A tryptophan on one helix of the pyrin domain of bovine NLRP3 (NACHT, LRR and PYD domains-containing protein 3) was the landmark of this binding site. Near its broad indole ring lay two alanines, an asparagine, two arginines and a tyrosine, a surface both nonpolar and charged. Its partner was a helical minibinder of 87 residues.

Target sequence: MRMVSVRCKLARYLEDLEDIDFKKFKMHLEDYPSQKGCTSIPRGQTEKADHVDLATLMIDFNGEEKAWAMAKWIFAAINRRDLYEKAKREEPE

Starting binder: SNNITPAEAEKKLKELAARGKELEAQIKAASENGDEKAKEELLIELGFFLNSLSNLREDAKDNKDKSGRAEKLMKKYGKVSKYYMAQ

All structures and effects on binding described here were computed predictions, and none was measured.

In the starting model, the binder's second helix supplied most of the interface. Ile44 rested against target Trp73 and Tyr84, Glu45 formed a salt bridge with target Arg81, and Asn51 hydrogen-bonded to target Asn79. Phe48 lay among target Ala76, Asn79, Arg80, Arg81 and Tyr84, while Met85 reached target Trp73 from the third helix. All mutations were made in the binder, and each variant was compared with its parent, the best design up to that point.

## Variant 1

With Phe48 to Ile and Met85 to Tyr, the modelled complex seemed far more loosely bound. A flat ring became a branched chain, and the flexible methionine beside target Trp73 became a rigid phenol. Either could have spoiled the fit, but no reliable binding geometry emerged to show which. The starting design remained the parent.

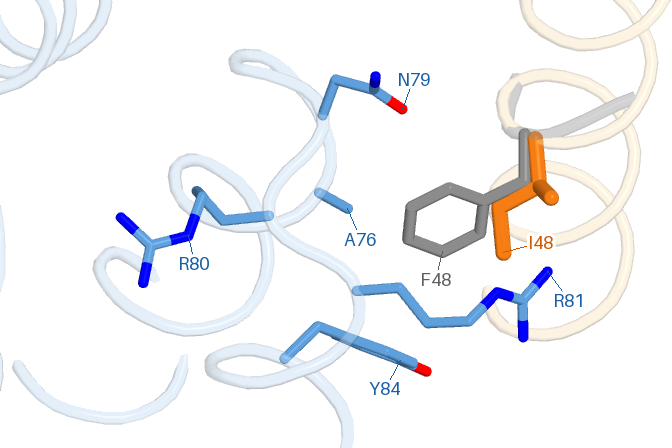
Phe48 to Ile, overlaid on the parent's pose, with the old side chain in gray, the new in orange, and target residues including Ala76, Arg81 and Tyr84 in blue. In every panel, a dashed line is a polar contact in that particular model; the description keeps to bonds found in a majority of the models.

## Variant 2

The model suggested that Glu40 to Asp with Phe48 to Trp left affinity far lower than before. Glu40, on the second helix, had made no lasting contact with the target, so suspicion fell on the indole, perhaps a poor match for the space Phe48 had filled. The binder could not be placed with confidence, and neither mutation was kept.

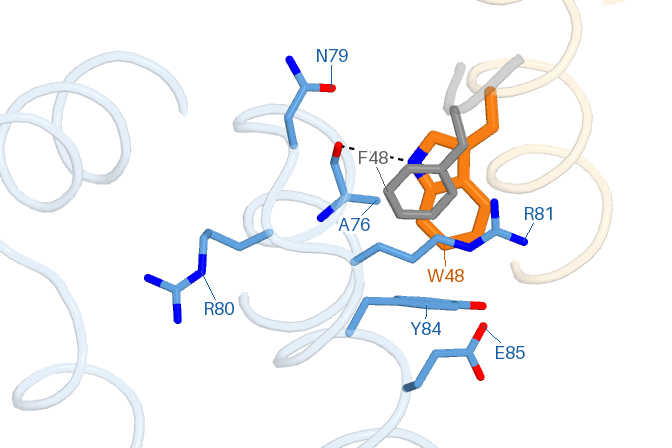
Phe48 to Trp among target Ala76, Asn79, Arg80, Arg81, Tyr84 and Glu85.

## Variant 3

Ile44 to Tyr with Asn51 to Ile was predicted to hinder recognition severely. The first put a large ring where a compact chain had met target Trp73 and Tyr84, and the second removed the amide that had faced target Asn79. The resulting pose was too uncertain to separate their effects, and the parent stood.

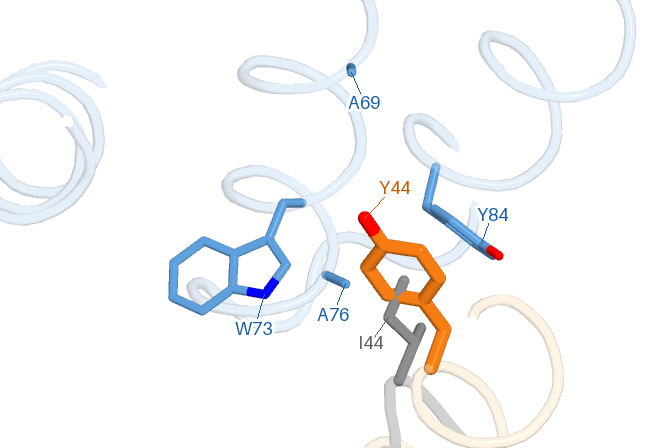
Ile44 to Tyr beside target Ala69, Trp73, Ala76 and Tyr84.

## Variant 4

For predicted binding, Ile44 to Gln with Asn51 to Glu was strongly detrimental. Glutamine offered a polar group to the two target aromatics that isoleucine had covered, while glutamate brought extra length and a charge toward target Asn79. Both groups are costly to strip of water, a possible explanation in the absence of a dependable structure. The pair was dropped.

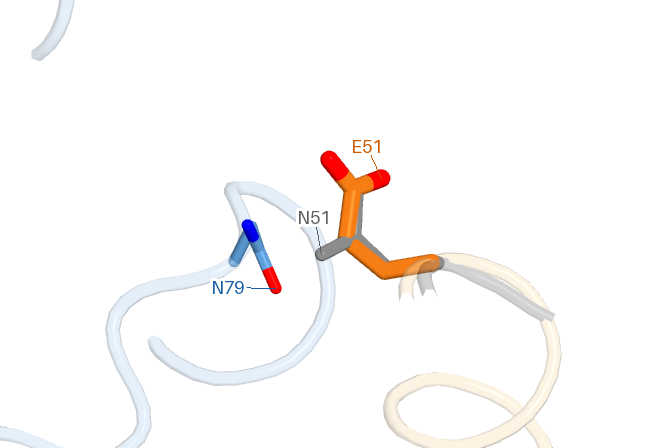
Asn51 to Glu near target Asn79, overlaid on the parent's pose.

## Variant 5

Glu45 to Lys and Phe48 to Ile, when placed in the parent, shifted computed binding sharply for the worse. Lysine would set a positive charge opposite target Arg81, formerly a salt-bridge partner, and this may have compounded the loss of the phenyl ring. No clear binding mode was found, and the parent was retained.

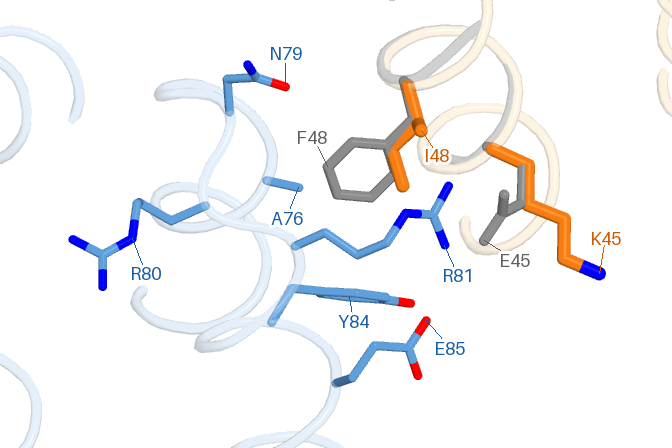
Glu45 to Lys and Phe48 to Ile on the parent's pose, near target Arg81, Tyr84 and Glu85.

## Variant 6

The binder bearing Glu40 to Asp and Phe48 to Ile was predicted to engage the target far less tightly than the parent. It had no trustworthy pose and was set aside. Ile48 had now fared badly with three different companions, suggesting that it could not reproduce the ring's broad contact along the target from Ala76 to Tyr84.

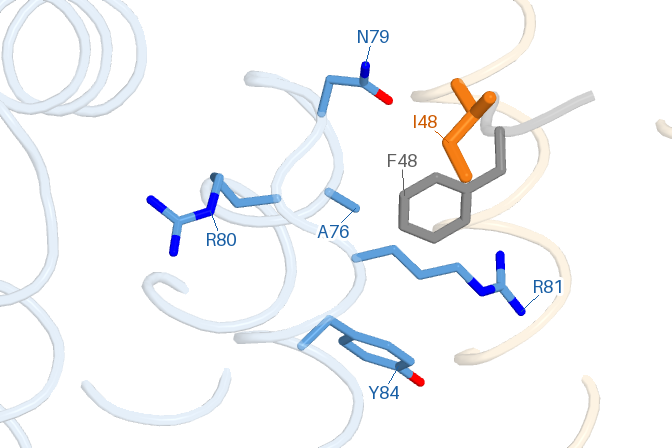
Phe48 to Ile among target Ala76, Asn79, Arg80, Arg81 and Tyr84.

## Variant 7

With Glu45 to Ile and Phe48 to Trp, the complex appeared much looser in the prediction. Isoleucine could not pair with the charge of target Arg81, and tryptophan changed the outline of the ring beside it. Added nonpolar surface apparently offered no compensation, although the new contacts were unresolved. Neither mutation was carried forward.

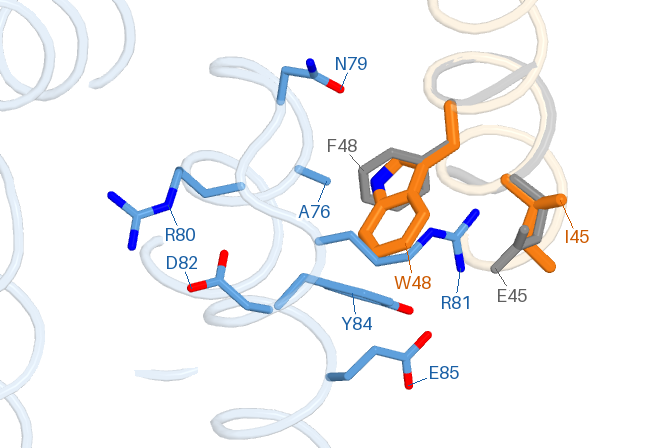
Glu45 to Ile and Phe48 to Trp on the parent's pose, near target Arg81, Asp82 and Tyr84.

## Variant 8

The model put affinity far lower after Glu45 to Gly and Met85 to Val. Glycine removed the partner of target Arg81 and tends to destabilize helices, while valine may have been too short to reach target Trp73. These remained inferences, since the binder's position was uncertain, and the parent was unchanged.

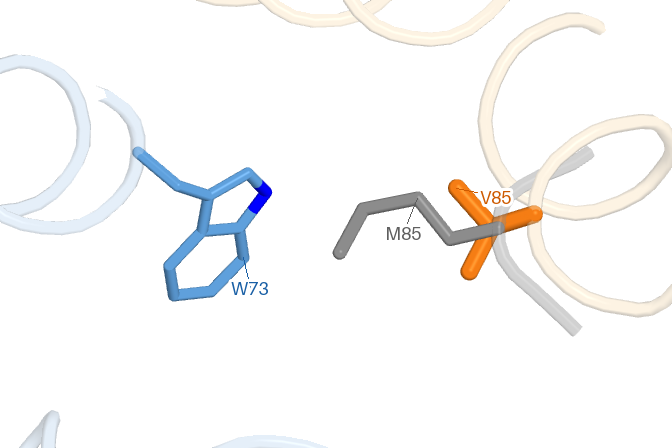
Met85 to Val beside target Trp73.

## Variant 9

According to the model, Phe48 to Val with Asn51 to Tyr greatly hindered recognition. The original residues, one helical turn apart, had both touched target Asn79. Shrinking one and enlarging the other probably upset the match of surfaces there. The variant yielded no convincing arrangement and was discarded.

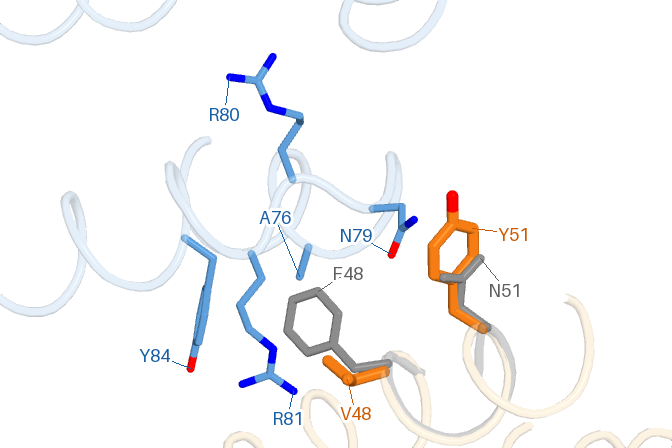
Phe48 to Val and Asn51 to Tyr on the parent's pose, near target Ala76, Asn79 and Tyr84.

## Variant 10

For computed binding, Glu40 to Asp with Asn51 to Asp was detrimental. Aspartate keeps the shape of asparagine but cannot donate a side-chain hydrogen bond, which may have mattered beside target Asn79. The pose was again doubtful and the parent stayed. Because this loss was milder than those of variants 2 and 6, the shared Asp40 seemed unlikely to explain those fully.

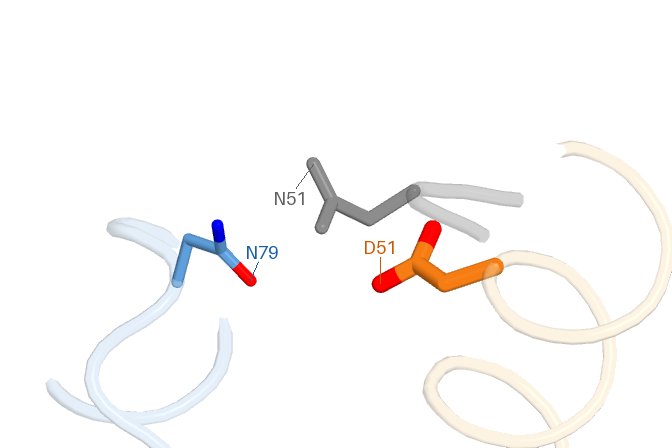
Asn51 to Asp beside target Asn79.

## Variant 11

Introduced into the parent, Glu41 to Phe and Phe48 to Arg gave a large unfavorable shift in predicted binding. Glu41, on the second helix, had only grazed target Tyr84 and Lys88. The new Arg48 would face target Arg80 and Arg81, making repulsion plausible, though no firm pose showed it. Both mutations were rejected.

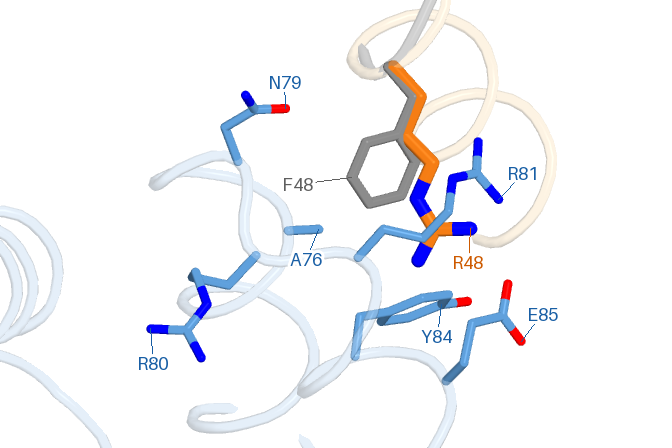
Phe48 to Arg on the parent's pose, near target Arg80, Arg81 and Tyr84.

## Variant 12

The binder carrying Glu40 to Gln and Glu41 to Arg engaged the target much less tightly in the model. The sparse contacts of these glutamates did not explain so large a loss, and the variant could not be positioned reliably. A more positive surface near target Lys88 was one possible cause. The starting design was still the parent.

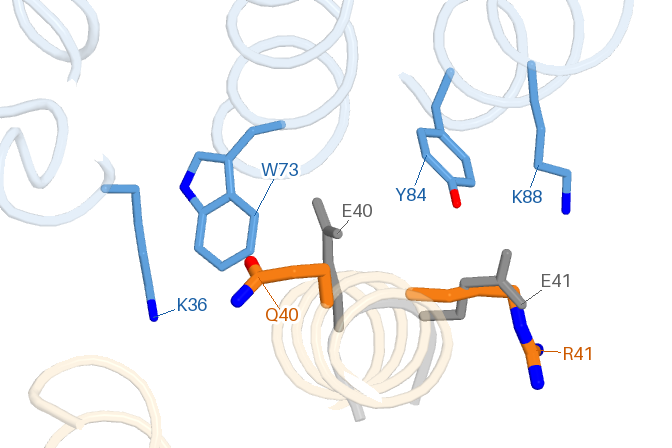
Glu40 to Gln and Glu41 to Arg with target Lys36, Trp73, Tyr84 and Lys88.

## Variant 13

With Glu45 to Asp and Phe48 to Gln, the computed complex seemed far more loosely held. Aspartate retained the charge but had less reach toward target Arg81, and glutamine replaced the aromatic face with a polar amide. Either might have accounted for the loss, but the new contacts could not be assigned. The pair was not kept.

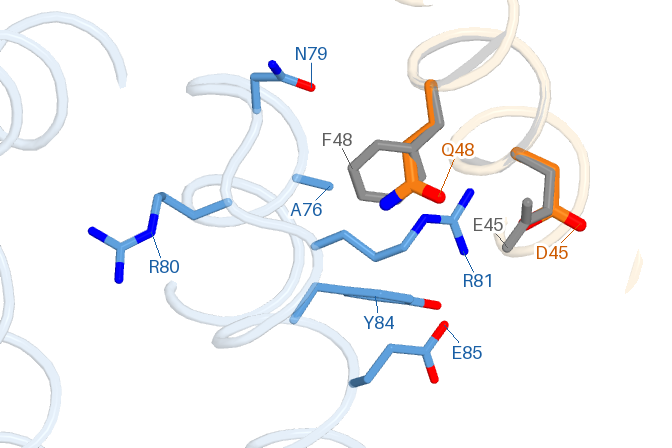
Glu45 to Asp and Phe48 to Gln on the parent's pose, near target Ala76, Arg81 and Tyr84.

## Variant 14

The model suggested that Gly47 to Val with Asn51 to Gly left affinity far higher than before. Gly47, on the second helix, had lacked any stable contact, whereas valine nestled against target Trp73, Ala76 and Ala77. Gly51 gave up the hydrogen bond to target Asn79. Covering the nonpolar patch plausibly outweighed that loss, although removing the asparagine may itself have helped the helix settle. This variant became the parent, with both mutations.

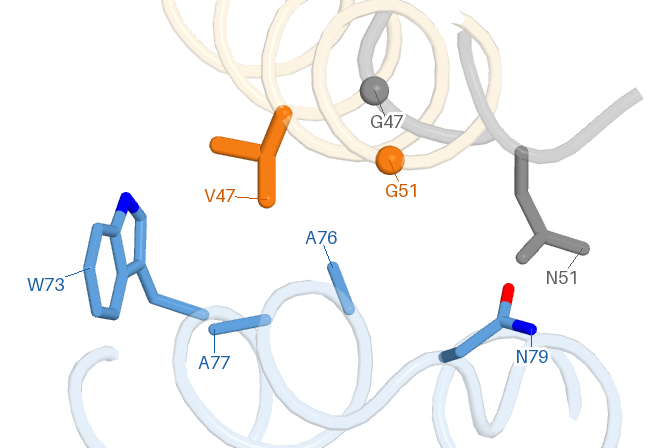
Gly47 to Val and Asn51 to Gly with target Trp73, Ala76, Ala77 and Asn79.

## Variant 15

In the prediction, Val47 to Tyr with Ala86 to Glu hindered recognition. Tyrosine met the same three target residues as valine, and Glu86, on the third helix, brushed target Gln35 where alanine had made no consistent contact. Binder Glu40 and Leu43 now touched target Trp73, but the parent's salt bridge from Glu41 to target Lys88 was gone. The bulky ring may have shifted the helix, so that new contacts did not mean a better fit. The parent remained variant 14.

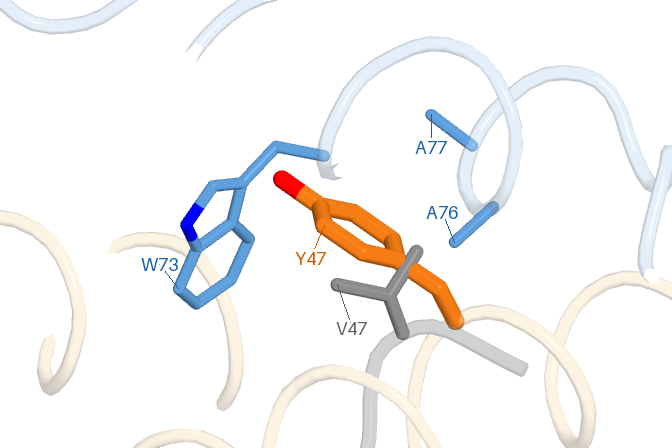
Val47 to Tyr against target Trp73, Ala76 and Ala77.

## Variant 16

For predicted binding, Ala18 to Lys with Ala29 to Lys was essentially neutral. Both positions lay on the first helix and had no persistent target contact before or after, which probably explained why two added charges were tolerated. The lysines were not carried forward.

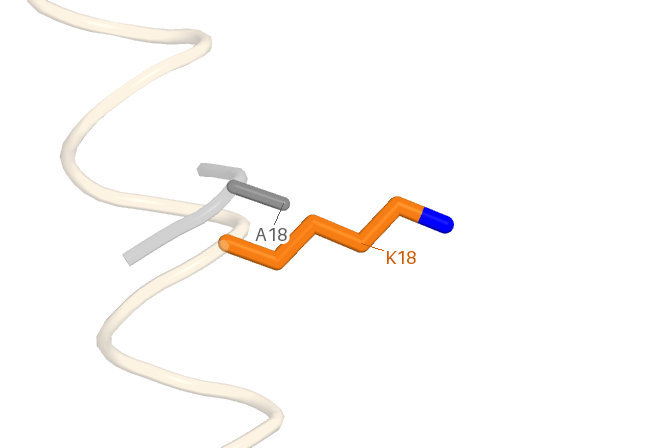
Ala18 to Lys, with no target residue near enough to be drawn.

## Variant 17

Val47 to Ala and Phe49 to Val, when placed in the parent, shifted computed binding strongly for the better. Alanine still touched target Trp73, Ala76 and Ala77, while position 49 had no regular target contact in either form. On the third helix, Lys82 gained a contact with target Pro33 and Met85 with target Tyr32. In exchange, Glu41 lost its salt bridge to target Lys88, Ile44 drew away from target Ala76, and Phe48 from target Arg80.

The smaller side chains may have let the binder reseat toward the target loop, through a closer approach at position 47 or altered packing within the binder at position 49. Neither was tested alone, and both passed into the new parent.

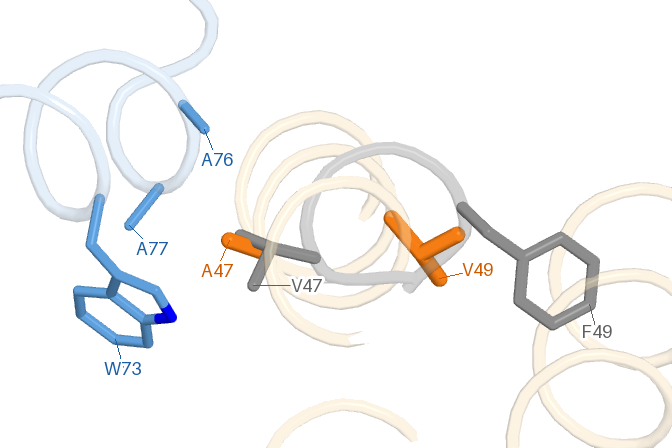
Val47 to Ala and Phe49 to Val with target Trp73, Ala76 and Ala77.

## Variant 18

The binder bearing Glu45 to Tyr and Phe48 to Trp was predicted to hold the target far less tightly than the parent. Tyrosine removed the charge paired with target Arg81, and tryptophan enlarged a ring that had fitted against target Ala76, Arg81 and Tyr84. Even the remodelled interface apparently could not absorb both changes, and no credible pose remained. The parent was kept.

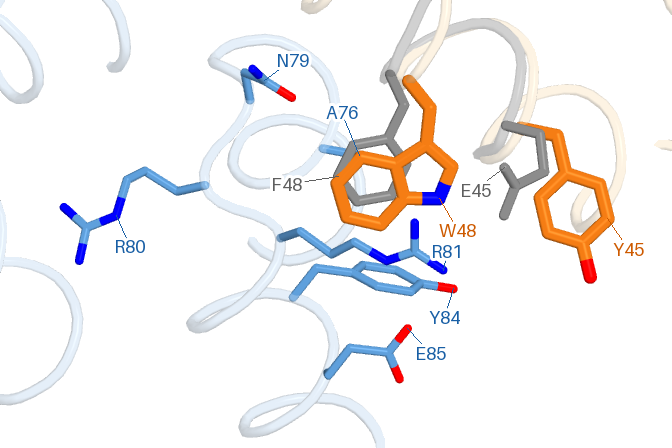
Glu45 to Tyr and Phe48 to Trp near target Ala76, Arg81, Tyr84 and Glu85.

## What the site favored

The best design was variant 17, which differed from the start by Gly47 to Ala, Phe49 to Val and Asn51 to Gly. Its predicted binding was far better than that of the start, and its interface was modelled with confidence.

Final binder: SNNITPAEAEKKLKELAARGKELEAQIKAASENGDEKAKEELLIELAFVLGSLSNLREDAKDNKDKSGRAEKLMKKYGKVSKYYMAQ

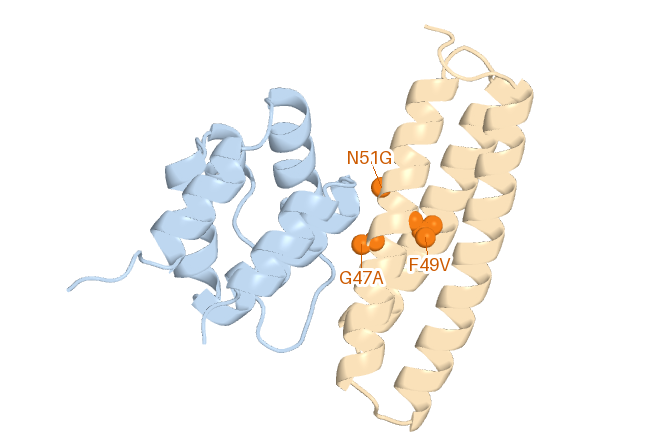
The final complex, with the target in pale blue, the binder in pale orange, and side chains that differ from the start as orange spheres.

The predictions favored a helix presenting a closely fitted nonpolar face: isoleucine at position 44 against target Trp73 and Tyr84, a small nonpolar side chain at 47 over target Trp73, Ala76 and Ala77, and phenylalanine at 48 against target Ala76, Arg81 and Tyr84. Glutamate at 45 complemented the charge of target Arg81. The third helix extended the interface to a target loop, with Lys82 on target Pro33, Met85 among target Tyr32, Pro33, Gln35 and Trp73, and a backbone hydrogen bond from Ala86 to target Ser34. The hydrogen bond to target Asn79 and the salt bridge to target Lys88 were dispensable.

Because mutations came in pairs, each preference was an inference, best supported at Phe48, where every replacement accompanied a large predicted loss. The predictions also disfavored variants that replaced Ile44, Glu45 or Met85, made positions 40 and 41 more positive, or put a bulky or acidic residue at 51. Over the target's tryptophan and paired alanines, they favored alanine or valine at position 47 and argued against a large ring.